The target is a DUF2007 domain-containing protein from unclassified Straboviridae, possibly a single domain of it.

Target sequence: MITEKIYVVYVNKALTRFLDAYNVKIVSVDVDTDGMGNWNGGFVVEITGRGFEIDIVREFVRELNEDQGGY

Starting minibinder sequence: GSIQTITVRGTLKAIKSMFNQLGVDLDKLSEKEAITEVKKVWKERIGPGEDVEDKNNVGINTMLALAVNRIPSVKEGSSDNVTSEITIELPQ

The two are predicted to dock like this:
Amino acid sequence: MITEKIYVVYVNKALTRFLDAYNVKIVSVDVDTDGMGNWNGGFVVEITGRGFEIDIVREFVRELNEDQGGY
Amino acid sequence: GSIQTITVRGTLKAIKSMFNQLGVDLDKLSEKEAITEVKKVWKERIGPGEDVEDKNNVGINTMLALAVNRIPSVKEGSSDNVTSEITIELPQ
Repeated sequence: MITEKIYVVYVNKALTRFLDAYNVKIVSVDVDTDGMGNWNGGFVVEITGRGFEIDIVREFVRELNEDQGGY
Repeated sequence: GSIQTITVRGTLKAIKSMFNQLGVDLDKLSEKEAITEVKKVWKERIGPGEDVEDKNNVGINTMLALAVNRIPSVKEGSSDNVTSEITIELPQ
């Protein structure tokens, strides 16, 4: 089990359903900020799981972020 | 079932900025009004088709916790740069 940080636009069911399918758990959700301290349009999320499954999640998250936020 | 514990963090400035960018002005809303507005924005933009009343929904409960905890409390007067840290317990 390892813990990694990912960036997501939203923590919605499109994300959480995928995490559940791969037994990856959310540990924390941080509101991401720009250099001015304003919201940067997404969240830094700590996830825990097996390394292989986290690698799969990272690929999925790249696609999900393109669909949800246009970036 | 077991209980999932999730830590939710943001500076007060970041939380207010986020809700302002989503069209929710927390400074003008009561707690009840903020909950209603956040659920509305969730259905419209963040998770259309999701049940906003689902107490097991990680995302909506994270957002509601940020909205409620940002509203002034007995600790009013904290710096905008201070990180608010909230623990959410969800059944899993």

Every structure and binding outcome here is a computed prediction, and none has been measured in an experiment.

## Candidate 1: R9V/N57L

We begin with R9V/N57L, which underperforms the starting design in silico by a wide margin. In the starting design, binder R9 sits on the first strand, pairs its backbone with target V29 and V31, and forms a salt bridge with target D30. Loop residue N57 only grazes target K13. The model cannot place the new binder reliably, so we have no new contacts to read. Losing the charge pair is a plausible cause, though the two substitutions are not tested separately.

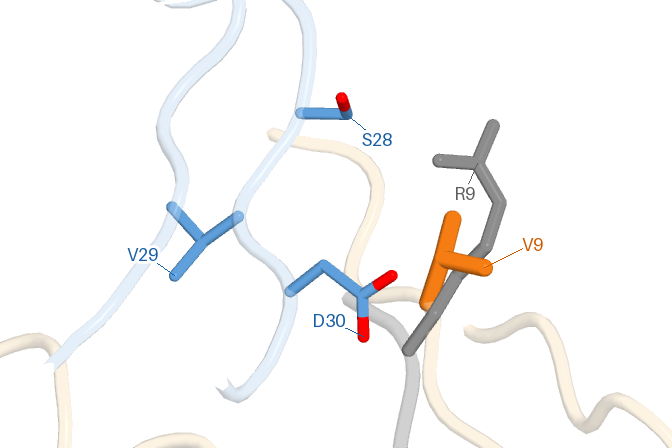
R9V is shown near target S28, V29 and D30, with the old side chain gray, the new one orange and target residues blue. These views use one predicted model apiece and draw its polar contacts as dashes; the discussion ignores those that don't recur across predictions.

## Candidate 2: Q92E

With Q92E, predicted binding is about unchanged. The binder's last residue, on its second strand, goes from having no lasting contact to forming a salt bridge with target K25. Such an exposed charge pair competes with water, which may be why it adds so little. The starting design remains the incumbent.

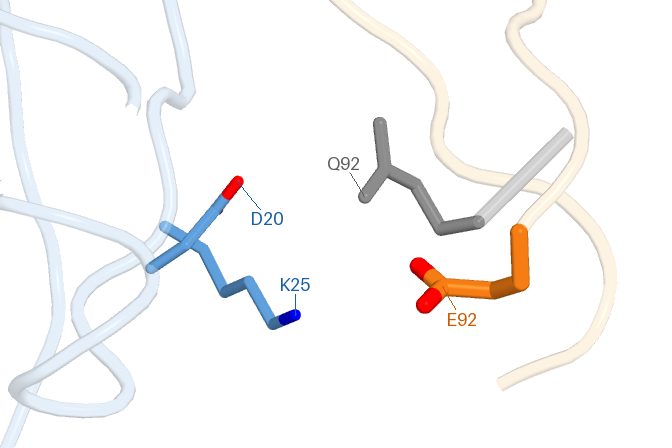
Q92E is shown with target D20 and K25.

## Candidate 3: E50Y

E50Y performs on a par with the incumbent in silico. In a binder loop, E50 rests against target K13 and hydrogen-bonds to its backbone, while tyrosine makes no persistent contact. Binder W42 and I46 also let go of target N12. Gains elsewhere may compensate, including a salt bridge from binder R9 to target E46. The substitution is not kept.

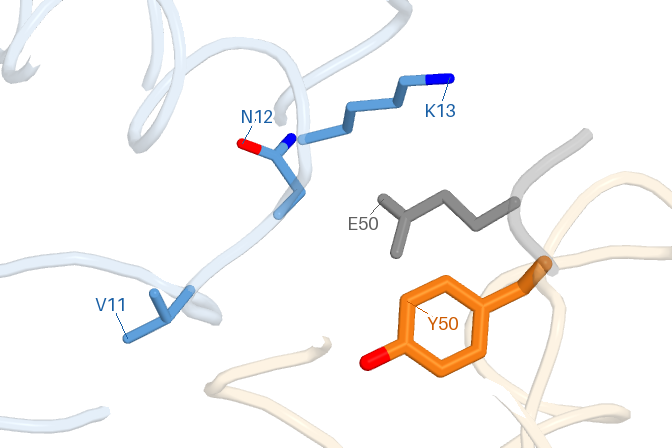
E50Y is shown beside target V11, N12 and K13.

## Candidate 4: S17D/Q92V

By the model, S17D/Q92V is about as likely to bind as the incumbent. On the binder's first helix, aspartate does what serine does, touching target N38 and hydrogen-bonding to the backbone of target W39. V92 merely brushes target K25. Binder A14 loses contact with target V31, and binder Q21 loses its hydrogen bond to W39, at no evident net cost. Neither substitution carries forward.

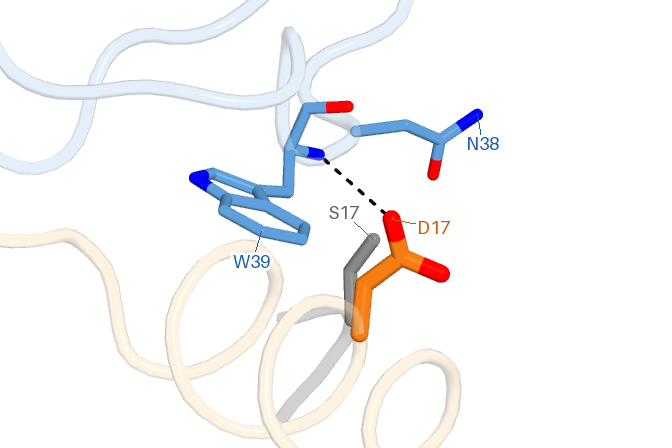
S17D is shown with target N38 and W39.

## Candidate 5: T62V

T62V is predicted to stabilize the complex. Position 62, on the binder's third helix, lies against target V29 both before and after. Valine has nearly the shape of threonine, with a methyl in place of the hydroxyl. The likely benefit is that a nonpolar target side chain now meets a fully nonpolar partner. This becomes the incumbent.

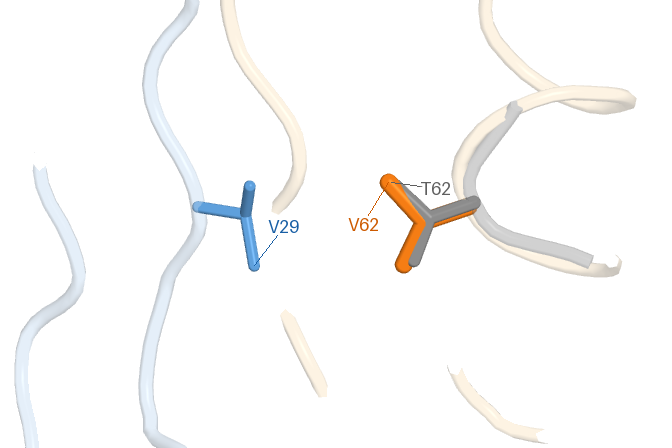
T62V is shown next to target V29.

## Candidate 6: S17F/E50D

Next comes S17F/E50D, which the model finds less likely to bind. Binder F17 touches target N38 and W39, but cannot make serine's side-chain hydrogen bond to the W39 backbone. Its helix neighbours Q21 and L22 lose a hydrogen bond and a contact with W39, respectively. The shorter D50 still touches target K13 but gives up the hydrogen bond. Since tyrosine at 50 is tolerated, crowding by F17 is the stronger suspect.

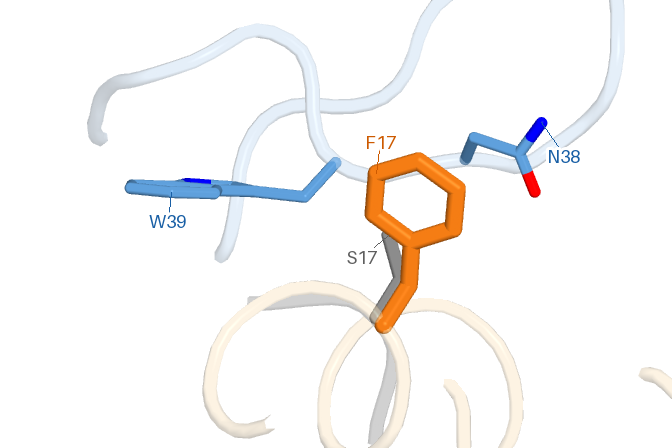
S17F is shown against target N38 and W39.

## Candidate 7: I6V/I46R

I6V/I46R underperforms the incumbent in silico. On the binder's first strand, V6 keeps isoleucine's contacts with target I26 and S28, with one carbon fewer. On the second helix, I46 lies against target Y10 and makes a backbone hydrogen bond to N12, whereas arginine holds neither. A flexible, charged side chain may be a poor replacement for that nonpolar contact, but the smaller V6 could share the blame.

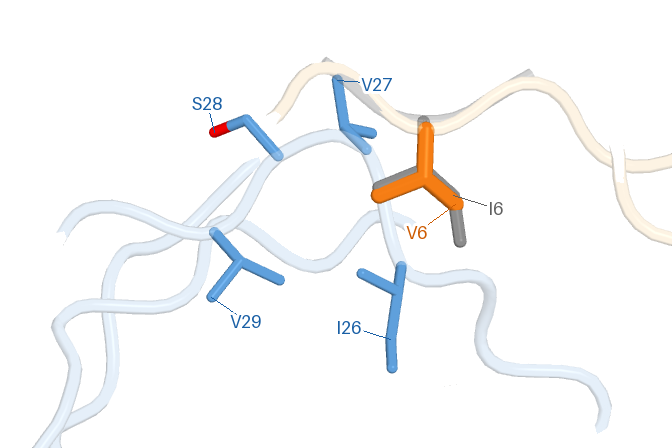
I6V is shown along target I26, V27, S28 and V29.

## Candidate 8: I15V/S17F

The pair I15V/S17F is predicted to destabilize the complex. Binder position 15 only skims target V31 with either side chain. F17 again trades the hydrogen bond to target W39 for nonpolar contact, and again the Q21 hydrogen bond and L22 contact with W39 disappear. Seeing this pattern with two different partner substitutions suggests that the ring is too bulky here.

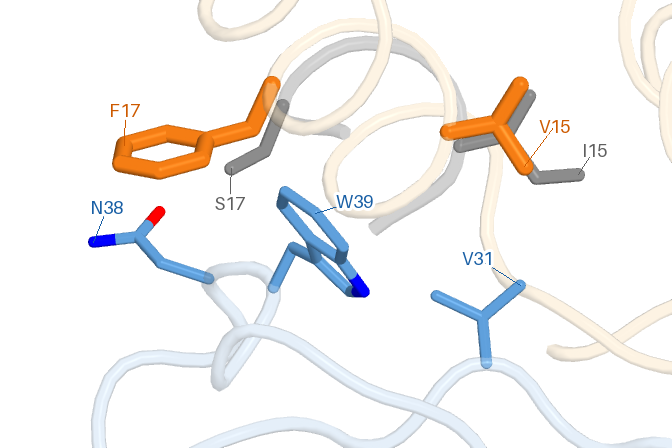
S17F and I15V are shown with target V31, N38 and W39.

## Candidate 9: I6V/M63S

I6V/M63S is far less likely to bind, by the model. From the binder's third helix, M63 reaches target F43, and the short, polar serine does not. The binder shifts: V6 now touches target I26 and V29, binder V8 and W42 meet F43, and binder T7 loses its backbone pairing with target V27. I6V also appears in the milder setback of candidate 7, so removing methionine's cover from the aromatic ring probably contributes much of the damage.

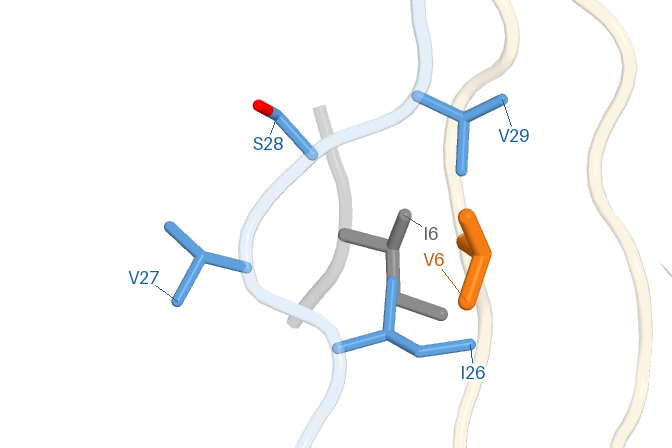
I6V is shown beside target I26, V27, S28 and V29.

## Candidate 10: T7I/T87V

T7I/T87V outperforms the incumbent in silico. Binder position 7 keeps its backbone hydrogen bonds to target V27 and V29, and position 87, on the second strand, stays clear of the target. The contacts do not explain the gain. Isoleucine and valine both suit β-strands and might firm up the binder's sheet, but we cannot credit either alone. Both join T62V in the new incumbent.

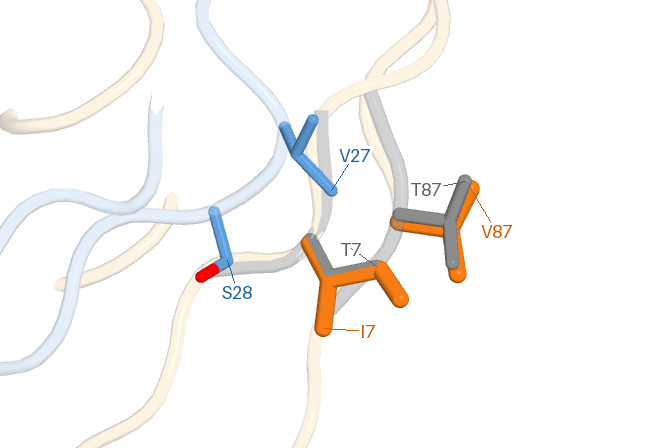
T7I and T87V are shown with target V27 and S28.

## Candidate 11: I6T/M18I

For I6T/M18I, the prediction is a strongly destabilized complex. Binder T6 still touches target S28, but replaces nonpolar contact with I26 by a hydrogen bond to its backbone. On the first helix, I18 keeps methionine's contacts with target W39 and F43 and adds V31. Yet binder L22 comes away from W39, and M63 from F43. A rigid, branched side chain may disturb this aromatic cluster, and a polar residue at 6 may add to the cost.

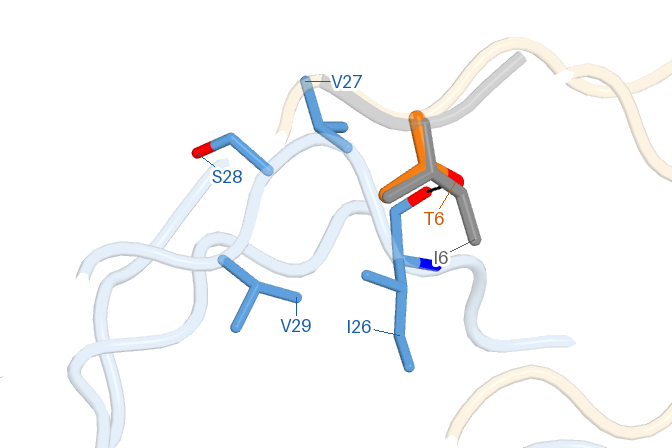
I6T is shown with target I26, V27, S28 and V29.

## Candidate 12: T5P/N81D

The model rates T5P/N81D more likely to bind. Neither site does much directly: binder position 5 still only grazes target I26 and V27, and loop position 81 remains out of contact. Elsewhere, binder Q4 gives up its hydrogen bond to the I26 backbone. Binder Q92 now settles against I26, bonds to that backbone and makes a backbone hydrogen bond to target K25. Proline may reshape the start of the strand and admit Q92, although N81D could also contribute. Both substitutions enter the incumbent.

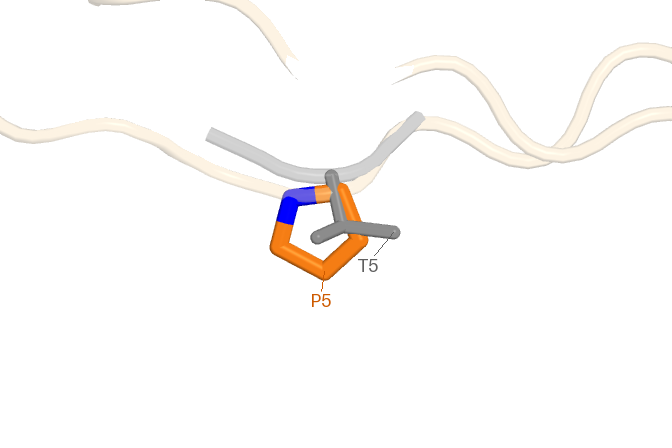
T5P is shown with no target residue close enough to be drawn.

## Candidate 13: I7Y/Q92W

I7Y/Q92W falls far behind the incumbent in silico. Binder Y7 preserves the backbone pairing with target V27 and V29, along with the contact that I7 now makes with S28. W92 touches target K25 but loses glutamine's hydrogen bonds and its contact with I26. Binder I6 also parts from S28. The lost bonds at the terminus offer one explanation, though either large ring could be a poor fit.

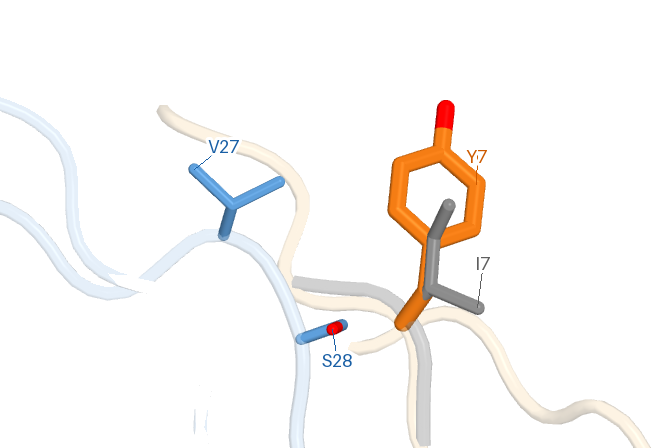
I7Y is shown near target V27 and S28.

## Candidate 14: I7T

Reverting with I7T makes little difference to predicted binding. Binder T7 loses the contact with target S28 but keeps the backbone bonds to V27 and V29, which seem to be this position's main job. That hints that T87V matters in candidate 10, although the background has since changed. The incumbent keeps I7.

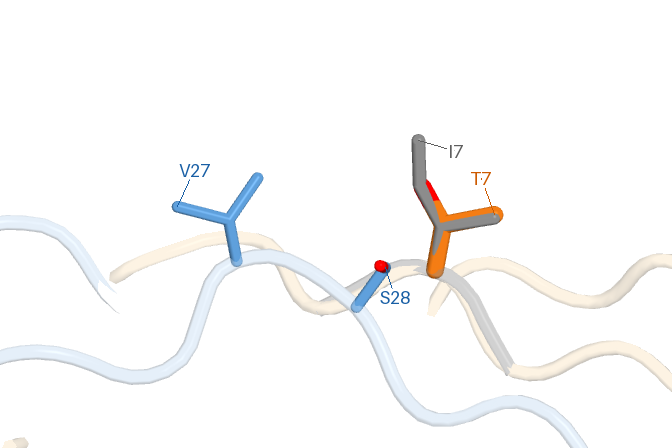
I7T is shown with target V27 and S28.

## Candidate 15: Q21E/L22Y

Q21E/L22Y leaves the predicted stability of the complex about where it is. Both positions on the binder's first helix still lean on target W39, although E21 lacks glutamine's hydrogen bond to its backbone. This side of the tryptophan seems to accept different side chains as long as contact is maintained. The incumbent stands.

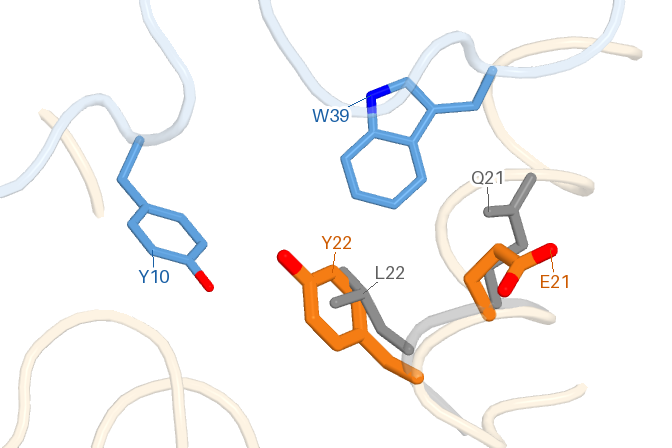
L22Y and Q21E are shown with target Y10 and W39.

## Candidate 16: I6F

On its own, I6F makes binding less likely, by the model. Binder I6 touches target I26 and S28, whereas phenylalanine touches I26, V27 and V29. Meanwhile, binder V62 loses its contact with V29. The larger ring appears to intrude where V62 sits, so reaching more of the target does not give a better fit.

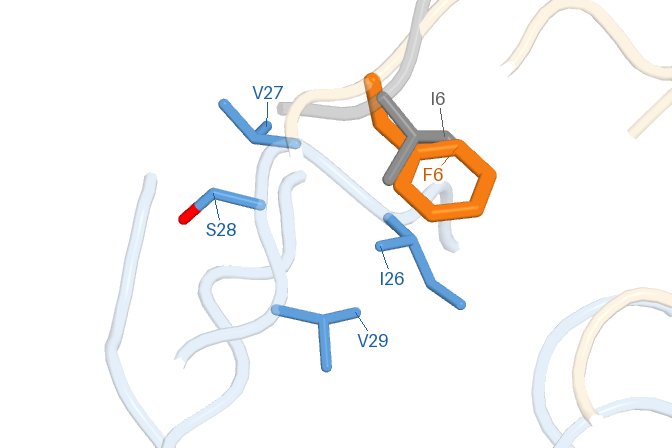
I6F is shown along target I26, V27, S28 and V29.

## Candidate 17: Q92E

Q92E, tried on the present incumbent, is predicted to destabilize the complex. Binder Q92 has hydrogen bonds and close contact with target K25 and I26, while glutamate just brushes K25. Glutamate lacks the amide NH₂ that can donate to a backbone carbonyl. The same substitution is neutral in candidate 2, probably because glutamine has no such role to lose there.

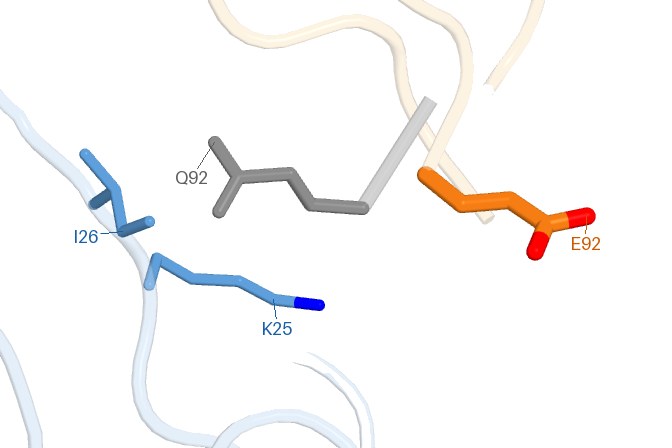
Q92E is shown beside target K25 and I26.

## Candidate 18: G47L/E50V

In silico, G47L/E50V underperforms the incumbent. In the binder loop, L47 reaches target N12 and Y71, where glycine has no regular contact. V50 abandons target K13, and binder W42 and I46 lose their hold on N12. Similar losses are tolerated with E50Y, so the cause may be that this loop needs glycine's flexibility, though G47L is not tested alone.

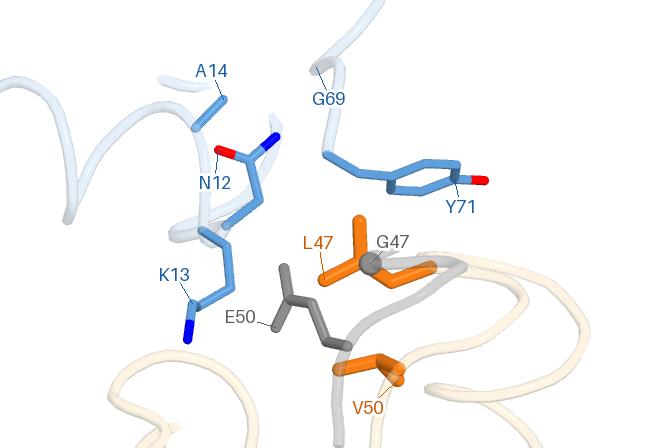
E50V and G47L are shown with target N12, K13, A14, G69 and Y71.

## What the predictions favor

The best design overall is candidate 12, carrying T5P/T7I/T62V/N81D/T87V. It far outperforms the starting design in silico, and its interface is modelled with confidence.

Final sequence: GSIQPIIVRGTLKAIKSMFNQLGVDLDKLSEKEAITEVKKVWKERIGPGEDVEDKNNVGINVMLALAVNRIPSVKEGSSDDVTSEIVIELPQ

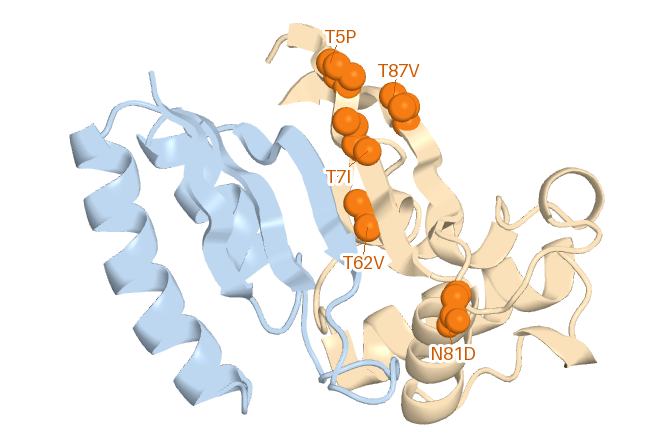
The final complex is shown with the target pale blue, the binder pale orange and the side chains that differ from the start as orange spheres.

The predictions favor a binder strand that pairs with target V27, V29 and V31 through positions 7 and 9. Position 7 accepts isoleucine or threonine. Arginine at 9 appears worth keeping for its salt bridges to target D30 and E46. At the end of the target strand, K25 and I26 favor a hydrogen-bonding glutamine at binder position 92, once it is within reach.

The target's nonpolar surface calls for closely fitted side chains: isoleucine at binder position 6 against I26, valine at 62 against V29, and methionines at 18 and 63 around F43, with M18 also meeting W39. Binder position 17 suits a small polar residue that can bond to the W39 backbone, and I46 supplies a nonpolar partner for target Y10. Positions 21, 22 and 50 seem more forgiving.

The predictions argue against phenylalanine at 6 or 17 and against glutamate at an engaged position 92. With less certainty, because the substitutions come in pairs, they also discourage a small polar residue at 6 or 63, branching at 18, arginine at 46 and replacing the glycine at 47.